# An antibody Fv against a bacterial acyl-CoA thioesterase

We start with an antibody Fv modelled against a bacterial acyl-CoA thioesterase. Its CDR-H3 lies across the target's strands and a neighbouring helix, while CDR-H2 and CDR-L3 meet a polar loop.

The target: METQPVRVDDIDDLGHVNTVVYLRWVQDVAAAHWESATSPAERADIGWVVLRQEIDYKHPARPGDDVIGRTWVGRPSAATFERHTEILRARDQRVLARARSLWCPVHPGTGRLRRIDSTLHDRFYAH

The starting design: VH: QVQLVQSGAEVKKPGASVKVSCKAFGYTFTKFVMHWVRQAPGQGLEWVGWIYPYNGLTNYAQKFQGRVTMTRDTSISTAYMELSRLRSDDTAVYYCARALLFLFTMAIWGQGTMVTVSS VL: DIQMTQSPSSVSASVGDRVTIACRASESVGMLLNWYQQRPGKAPQLLIYAADNLASGVPSRFSGSGSGTDFTLTINSLQPEDFATYYCQQDYRSPVTFGGGTKLEIK

Modelled complex:
Amino acid sequence: METQPVRVDDIDDLGHVNTVVYLRWVQDVAAAHWESATSPAERADIGWVVLRQEIDYKHPARPGDDVIGRTWVGRPSAATFERHTEILRARDQRVLARARSLWCPVHPGTGRLRRIDSTLHDRFYAH
Amino acid sequence: QVQLVQSGAEVKKPGASVKVSCKAFGYTFTKFVMHWVRQAPGQGLEWVGWIYPYNGLTNYAQKFQGRVTMTRDTSISTAYMELSRLRSDDTAVYYCARALLFLFTMAIWGQGTMVTVSS
Amino acid sequence: DIQMTQSPSSVSASVGDRVTIACRASESVGMLLNWYQQRPGKAPQLLIYAADNLASGVPSRFSGSGSGTDFTLTINSLQPEDFATYYCQQDYRSPVTFGGGTKLEIK
């Protein structure tokens, strides 16, 4: 899901978007990206374990705003796959939250780490 | 094969409007942002705006606000850009450009549509 | 608006040379800086996205670096087909803006 309205239920008692809601949006964008870039067979072949998530809260979202997510994968290391995710206010593309996530691809049956190569990285980009 | 095919060249008088089309092939039209970018003869690239075909959400450069309208028809995988109250300095090649998945990077470009505005 | 300034505006170099092109943003764009190649009479083509990610099918002699306000495109072993104009572009915030371009001429 790339876009959604900020709902009244997203607002805490202090009038701010709940920080857990930002985390949910970040996770939804990442999951949608993976699902859009892969087939069911590919998803069955690759598991993911999150090692770390860092989130910076830049600006408040308000009820009635539309938010849009962007996400890209950074330069892989031998063992980790870095993902960048940003939650934007759609009308001006202002960054509301910025996240950095470290993931390890694993073999689903054994849980062993998989090597990261250009083929895995390239799955995230349509031709 | 992923490609964008734009409508043909247009010659217009000042004060008229032009509507350029961009038909998408070989991918799911609603999954990717579509940009419009123009290039005056001998000049650099200038962003006009983008549309997200899934829901029709748009974002326009301020200098075109009030003169540009971006629409799409998802049944025929086609994006449109209409520019009104044309002036001679609107003479340019107009490109549509599809973004990368979940980014705004302009990865796939149409062939361009020359719009000439002259008396 | 975020202004993008490219330097040099043109460069002349020989096949096999290493060429660098600089791009400066008037305010931070994080990593959200793209590079495009445009050959005469053709539409632009994506080279680099998100500062340092090579687009699919782009030769490995191209690389990008930088973050924040200062970015560089490098061509390590210049080939005859690299004769083109190069543009940087930020998509961090609306409006999306391009640099003025760098014309690369091969001697």
């Amino acid at each position: 899901m790339e876009t959604q309205p900020v709902r009244v239920d997203d607002i805490d008692d202090l009038g701010h978007v709940n920080t857990v809601v930002y985390l949910r949006w970040v996770q939804d964008v990442a999951a949608a990206h993976w699902e859009s870039a892969t087939s069911p067979a590919e998803r069955a072949d690759i598991g993911w374990v999150v090692l770390r998530q860092e989130i910076d809260y830049k600006h408040p979202a308000r009820p009635g705003d539309d938010v849009i997510g962007r996400t890209w994968v950074g330069r892989p290391s031998a063992a980790t796959f870095e993902r960048h995710t940003e939650i934007l206010r759609a009308r001006d593309q202002r960054v509301l939250a910025r996240a950095r996530s470290l993931w390890c691809p694993v073999h689903p049956g054994t849980g062993r780490l998989r090597r990261i190569d250009s083929t895995l990285h390239d799955r995230f980009y349509a031709h | 094969q992923v490609q964008l095919v734009q409508s043909g060249a247009e010659v217009k008088k000042p004060g008229a409007s032009v509507k350029v089309s961009c038909k998408a092939f070989g991918y799911t039209f609603t999954k990717f942002v579509m940009h419009w970018v123009r290039q005056a003869p001998g000049q650099g690239l200038e962003w006009v705006g983008w549309i997200y075909p899934y829901n029709g959400l748009t974002n326009y450069a301020q200098k075109f606000q009030g003169r540009v309208t971006m629409t799409r028809d998802t049944s025929i995988s086609t994006a449109y850009m209409e520019l009104s109250r044309l002036r001679s300095d609107d003479t340019a090649v107009y490109y549509c450009a599809r973004a990368l998945l979940f980014l705004f990077t302009m990865a796939i470009w149409g062939q361009g549509t020359m719009v000439t505005v002259s008396s | 608006d975020i202004q993008m300034t490219q330097s040099p505006s043109s460069v002349s170099a020989s096949v096999g040379d290493r060429v660098t092109i600089a791009c400066r943003a008037s305010e931070s764009v994080g990593m959200l800086l793209n590079w495009y190649q445009q050959r005469p009479g053709k539409a632009p083509q994506l080279l680099i996205y998100a500062a340092d990610n090579l687009a699919s099918g782009v030769p490995s002699r191209f690389s990008g670096s930088g973050s924040g306000t200062d970015f560089t495109l490098t061509i390590n072993s210049l080939q005859p087909e690299d004769f083109a104009t190069y543009y940087c572009q930020q998509d961090y915030r609306s409006p999306v803006t391009f640099g003025g371009g760098t014309k690369l001429e091969i001697k």

Every structure and binding effect here is inferred by computation, not observed. Binder residues carry H: or L: for the heavy or light chain, target residues have no prefix, and numbering is sequential along each chain. We compare each mutant with the working design, the best so far.

## CDR-H3 and the surrounding aromatics

The H:Trp50Ser + H:Phe102Ala + L:Asn53Ile mutant looks, in prediction, like a far worse binder than the starting design. Originally, H:Trp50 hydrogen-bonds to Gln93, and H:Phe102 lies against Glu2, Val29, Ala32, His33 and Thr71, while L:Asn53 only grazes the target. The mutant has no reliable placement, so we can only suspect the loss of the aromatic rings.

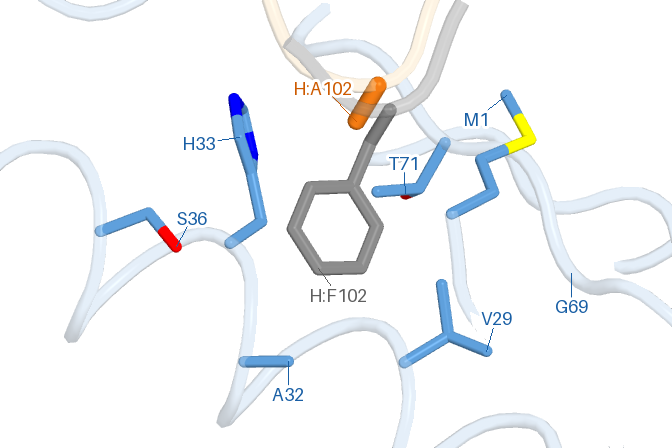
H:Phe102Ala near Val29, His33 and Thr71, with the old side chain gray, the new one orange and target residues blue. Throughout, dashed lines are the polar contacts of just the one model drawn; the discussion ignores those that don't recur across predictions.

The predicted consequence of H:Tyr52Arg + H:Leu103Val + H:Phe104Lys is greatly weakened binding. H:Tyr52 normally rests on Thr3, H:Leu103 on Trp72, and H:Phe104 among Ile68, Arg70, Leu88 and Gln93. The new contacts are uncertain, but lysine plausibly suits neither those greasy neighbours nor the positive Arg70.

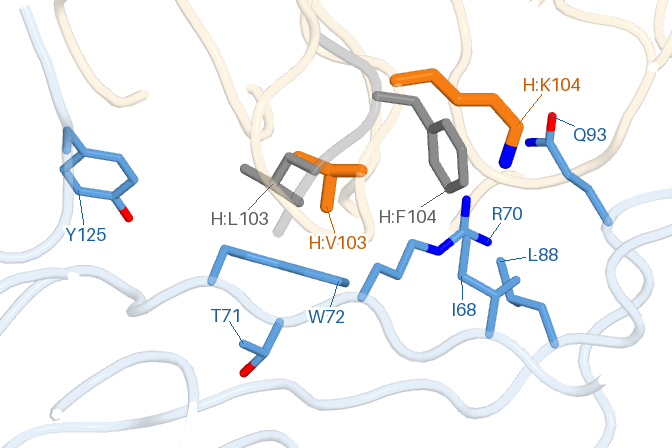
H:Phe104Lys + H:Leu103Val, laid onto the earlier pose, near Ile68, Arg70, Trp72 and Leu88.

For H:Leu101Phe + L:Asp91Asn, the computed effect is strongly unfavorable. H:Leu101 sits against the helix at His33 and Ser36, and the L:Asp91 backbone bonds to Arg70 and Gln93. With no dependable mutant structure, we cannot separate added bulk from lost charge.

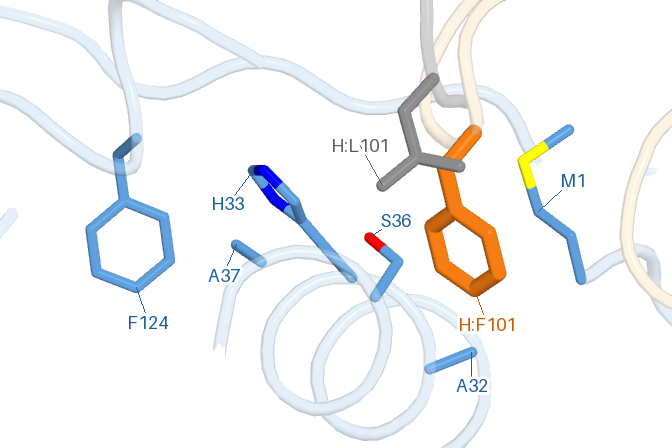
H:Leu101Phe beside His33, Ser36 and Ala37.

The H:Lys31Asn + L:Tyr49Met mutant comes out as a much poorer predicted binder. H:Lys31 hardly reaches Ser36, whereas the framework residue L:Tyr49 leans on Tyr125. Losing that aromatic pairing may matter, though the mutant's orientation is unresolved.

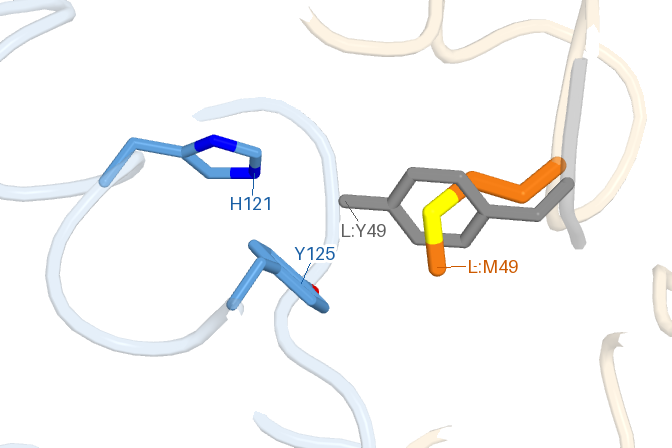
L:Tyr49Met, laid onto the earlier pose, with His121 and Tyr125.

With H:Phe102Pro + L:Arg93Lys, we expect sharply weakened binding. H:Phe102 makes a backbone-to-backbone hydrogen bond with Thr71, which rigid proline could disturb, and lysine retains the positive charge that L:Arg93 holds near Arg94. No convincing complex emerges to check this against.

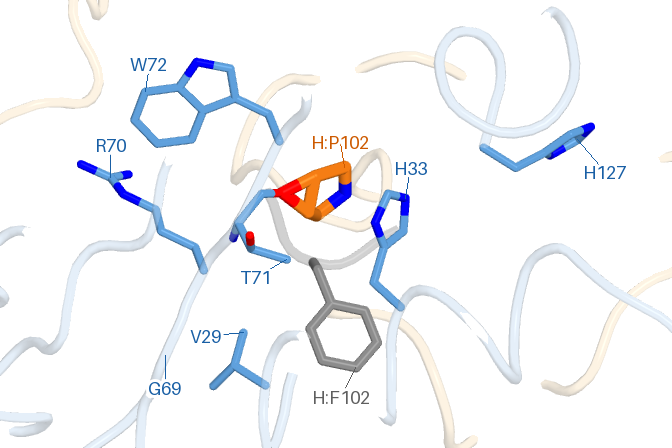
H:Phe102Pro near Val29, His33 and Thr71.

## The light-chain side and its heavy-chain neighbours

For L:Asn53Tyr + L:Asp91Glu, the modelled effect is unfavorable. Tyrosine turns a glancing contact into packing on Gly74 and a hydrogen bond to the Arg75 backbone. Meanwhile, L:Glu91 keeps the backbone bond to Arg70 but loses the one to Gln93, a loss that may outweigh the gain.

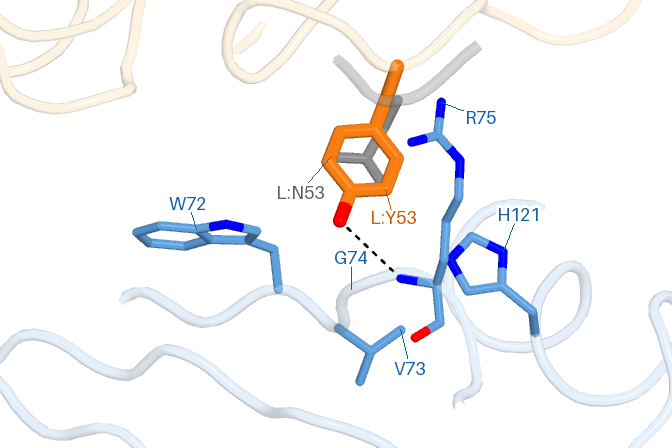
L:Asn53Tyr beside Val73, Gly74 and Arg75.

The H:Trp50Ala + L:Tyr49Gly + L:Ser56Thr mutant is predicted to bind far worse than the working design. It removes the rings that meet Gln93 and Tyr125, and no clear binding mode remains. Those losses seem likelier causes than the edit at L:Ser56, which merely brushes His127.

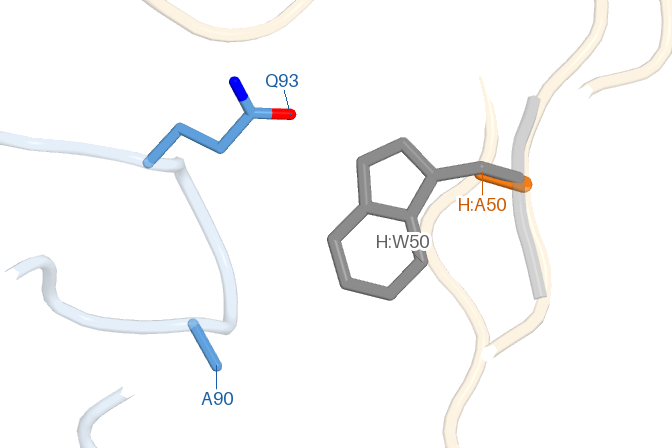
H:Trp50Ala, laid onto the earlier pose, with Ala90 and Gln93.

The computed consequence of L:Leu32Ile + L:Asp91Glu is weakened binding. Isoleucine keeps leucine's contacts with Arg70 and Trp72 and adds Glu86. L:Glu91 retains the backbone bonds to Arg70 and Gln93, and H:Leu103 now reaches Arg70. These contacts don't explain the decline, although both mutants with L:Glu91 fare worse.

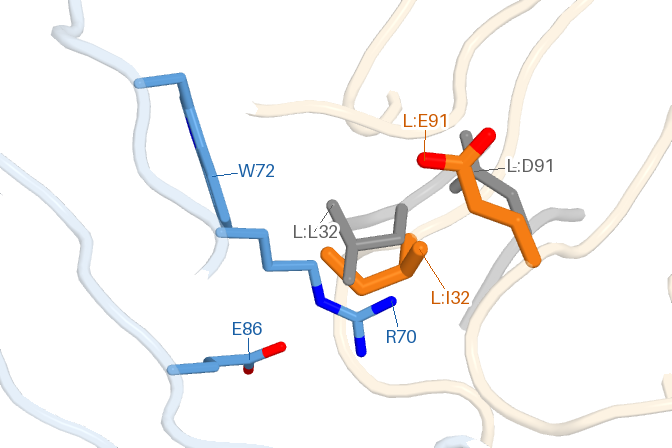
L:Leu32Ile + L:Asp91Glu with Arg70, Trp72 and Glu86.

For H:Phe102Ser + L:Tyr49Val + L:Asn53Trp, the predicted effect is very unfavorable. Serine hydrogen-bonds to His33 and Thr71 but gives up Glu2, Val29 and Ala32. Valine still touches Tyr125, and tryptophan spreads over His121, Asp122 and Tyr125. Elsewhere, H:Leu101 leaves His33 and bonds to Met1, while H:Asn59 trades the Ala90 and Arg91 backbones for Gln93. Perhaps the whole interface shifts to a poorer fit.

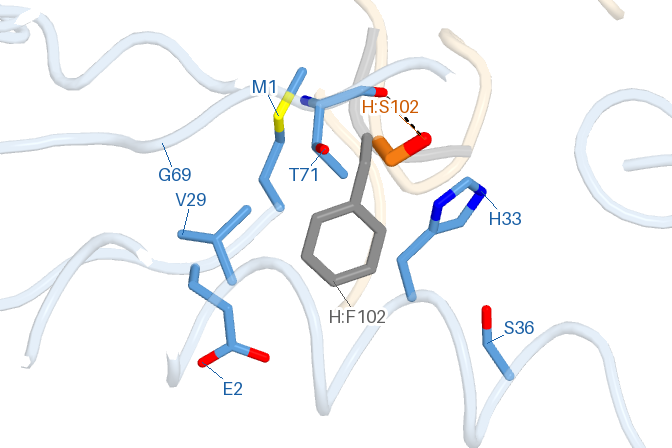
H:Phe102Ser near Val29, His33 and Thr71.

## CDR-L3 and CDR-H3

The L:Tyr92Gly + L:Arg93Tyr + L:Ser94Asp mutant looks like a far weaker binder in the model, with no trustworthy placement. In the working design, L:Tyr92 covers Val95 and bonds through its backbone to Arg70, while L:Ser94 pairs backbones with Asp92. A looser loop and a negative charge beside Asp92 could outweigh any relief of repulsion with Arg94.

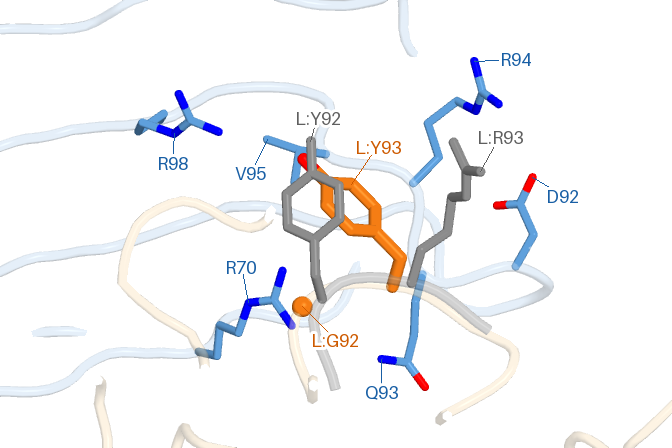
L:Arg93Tyr + L:Tyr92Gly, laid onto the earlier pose, near Arg70, Arg94 and Val95.

The expected consequence of H:Leu101Arg + L:Arg93Pro is much weaker binding. A long, charged side chain replaces the leucine against His33 and Ser36, and proline constrains the loop facing Arg94. Either could be disruptive, but the modelled complex is too uncertain to say.

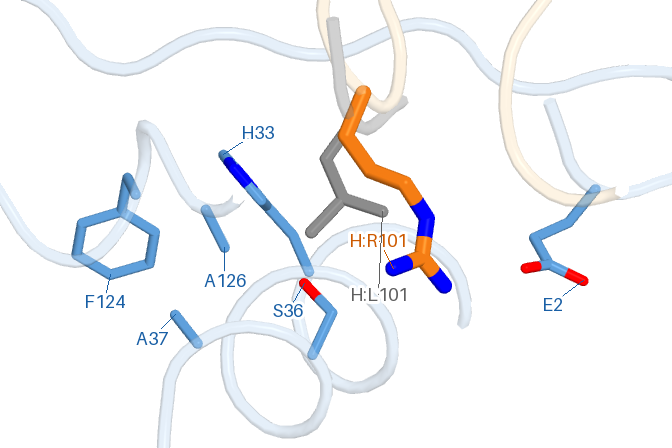
H:Leu101Arg beside His33, Ser36 and Ala37.

For H:Phe102Gly + L:Val96Leu, the predicted effect is favorable, and both edits enter the working design. Glycine gives up all of the ring's packing yet keeps the backbone bond with Thr71. L:Leu96, like valine, only skims Gln93. H:Lys31 settles onto Ser36, and H:Asn59 loses its bond to Arg91.

Why glycine, when the mutants with alanine, proline and serine fare badly? Its backbone freedom may ease the fit against the strand, but each of these comes with other edits, so we cannot assign the credit.

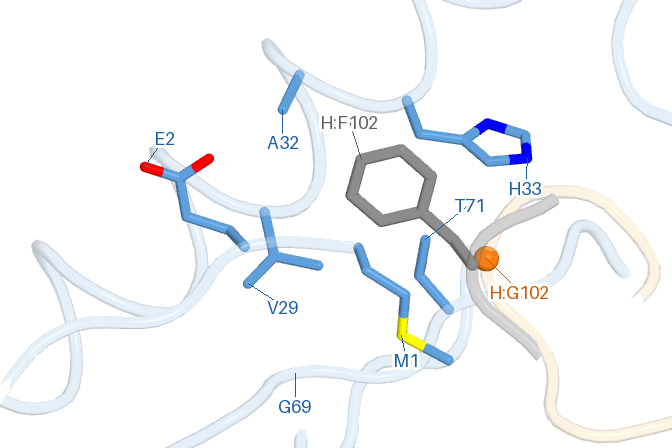
H:Phe102Gly near Val29, Ala32, His33 and Thr71.

## CDR-H1, CDR-L1 and adjoining loops

The H:Lys31His + H:Val33Ile + L:Leu32Phe mutant is predicted to be a better binder, and we carry all three edits forward. H:His31 keeps the contact with Ser36, and H:Ile33 the one with Met1. L:Leu32 by now touches only Arg70, whereas phenylalanine spans Arg70, Trp72 and Glu86. A flat ring plausibly suits the flat faces of arginine and tryptophan, though it isn't tested alone. H:Leu103 also gains Arg70, while L:Tyr92 loses its backbone bond there.

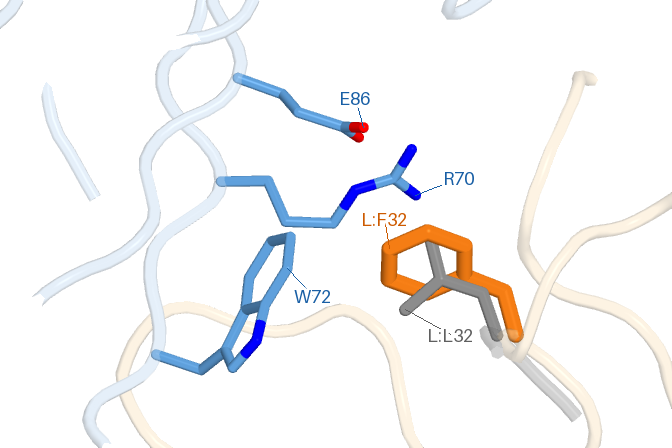
L:Leu32Phe with Arg70, Trp72 and Glu86.

The modelled consequence of L:Ser56Gly + L:Ser94Arg is weakened binding. Glycine loses a faint touch on His127. Arginine keeps serine's contacts with Asp92 and adds a bond to the Arg91 backbone, and L:Asp91 gains a salt bridge with Arg70. The contacts leave this result unexplained, though extra positive charge near an arginine-rich loop may cost something.

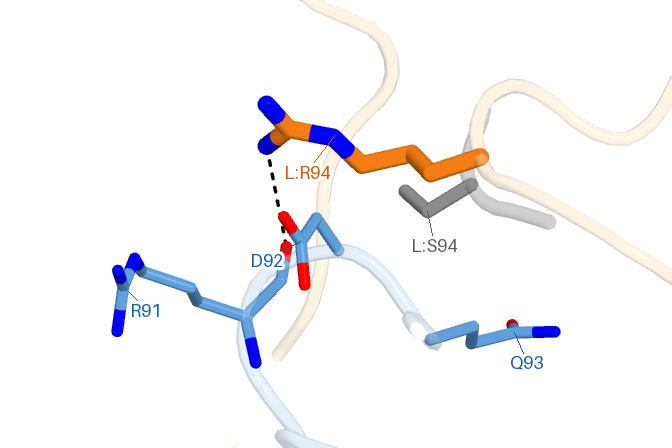
L:Ser94Arg beside Arg91, Asp92 and Gln93.

For H:His31Asn + L:Met31Glu + L:Phe32Met, the computed effect is unfavorable. The contact of H:His31 with Ser36 fades, glutamate abandons the packing of L:Met31 on Trp72, and L:Met32 holds Arg70 and Trp72 but misses Glu86. L:Tyr92 regains its bond to Arg70, apparently too little to offset the thinner packing.

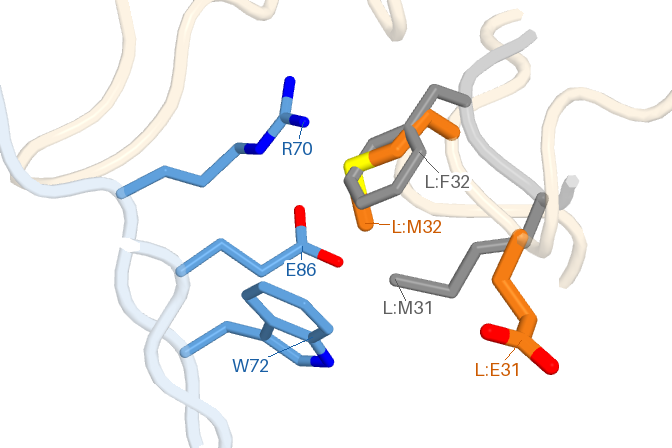
L:Phe32Met + L:Met31Glu with Arg70, Trp72 and Glu86.

The H:Leu101Asp + L:Phe32Met + L:Leu96Tyr mutant looks like a far worse predicted binder, and it cannot be placed with confidence. H:Leu101 now lies along His33, Ser36 and Ala37, where aspartate would probably pay for shedding water. The mutant also loses the ring beside Trp72 and adds bulk near Gln93.

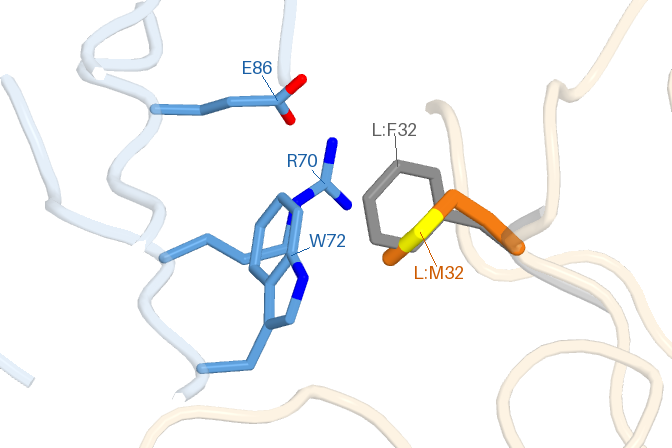
L:Phe32Met, laid onto the earlier pose, with Arg70, Trp72 and Glu86.

## CDR-H2 and the target's N-terminus

The predicted consequence of H:Tyr52Asp + H:Leu57Ile + L:Arg93Ile is roughly preserved binding, so the working design stays. Aspartate exchanges tyrosine's hold on Met1 for hydrogen bonding with Thr3. H:Ile57 keeps Thr3 and Asp66 but loses Ala90, which H:Trp50 picks up. L:Ile93 removes the like charge near Arg94 while making little contact itself. Gains and losses may simply cancel.

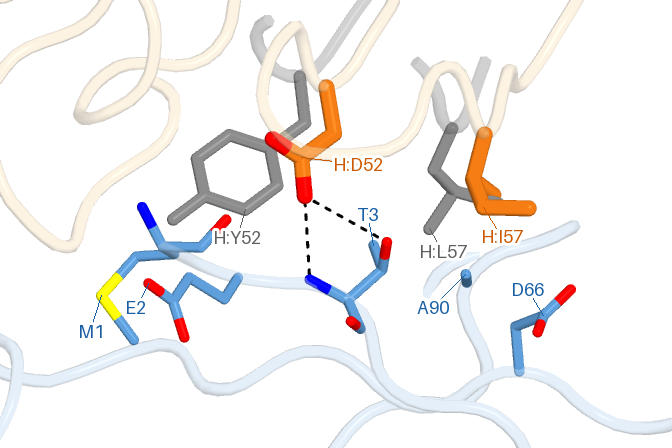
H:Tyr52Asp + H:Leu57Ile near Met1, Thr3, Asp66 and Ala90.

## The whole interface

The best design overall carries H:Lys31His + H:Val33Ile + H:Phe102Gly + L:Leu32Phe + L:Val96Leu. It is predicted to bind far better than the start, with a confidently modelled interface.

Its sequence: VH: QVQLVQSGAEVKKPGASVKVSCKAFGYTFTHFIMHWVRQAPGQGLEWVGWIYPYNGLTNYAQKFQGRVTMTRDTSISTAYMELSRLRSDDTAVYYCARALLGLFTMAIWGQGTMVTVSS VL: DIQMTQSPSSVSASVGDRVTIACRASESVGMFLNWYQQRPGKAPQLLIYAADNLASGVPSRFSGSGSGTDFTLTINSLQPEDFATYYCQQDYRSPLTFGGGTKLEIK

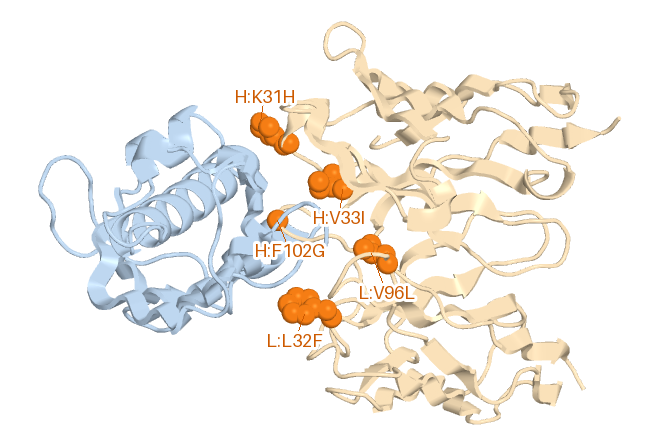
The final complex, with the target pale blue, the binder pale orange and side chains that differ from the start as orange spheres.

So what does this target want? The predictions favor a CDR-H3 with H:Gly102 paired to the Thr71 backbone and hydrophobic side chains around it: H:Leu101 on the helix, H:Leu103 on Arg70 and Trp72, and H:Phe104 on Ile68 and Leu88. They also favor covering Trp72 with nonpolar L:Met31 and aromatic L:Phe32, keeping the rings of H:Trp50 and L:Tyr49, and holding the polar loop through the backbones of L:Asp91 and L:Ser94. The edge around H:Tyr52 and H:Leu57 appears more tolerant.

They discourage charge in place of H:Leu101, H:Phe104, L:Met31 or L:Ser94, proline in place of H:Gly102 or L:Arg93, and even conservative replacements for L:Asp91, though all of these lessons come from combined edits. Nor do they reliably reward extra hydrogen bonds, so judge each new contact by what happens to the rest of the interface.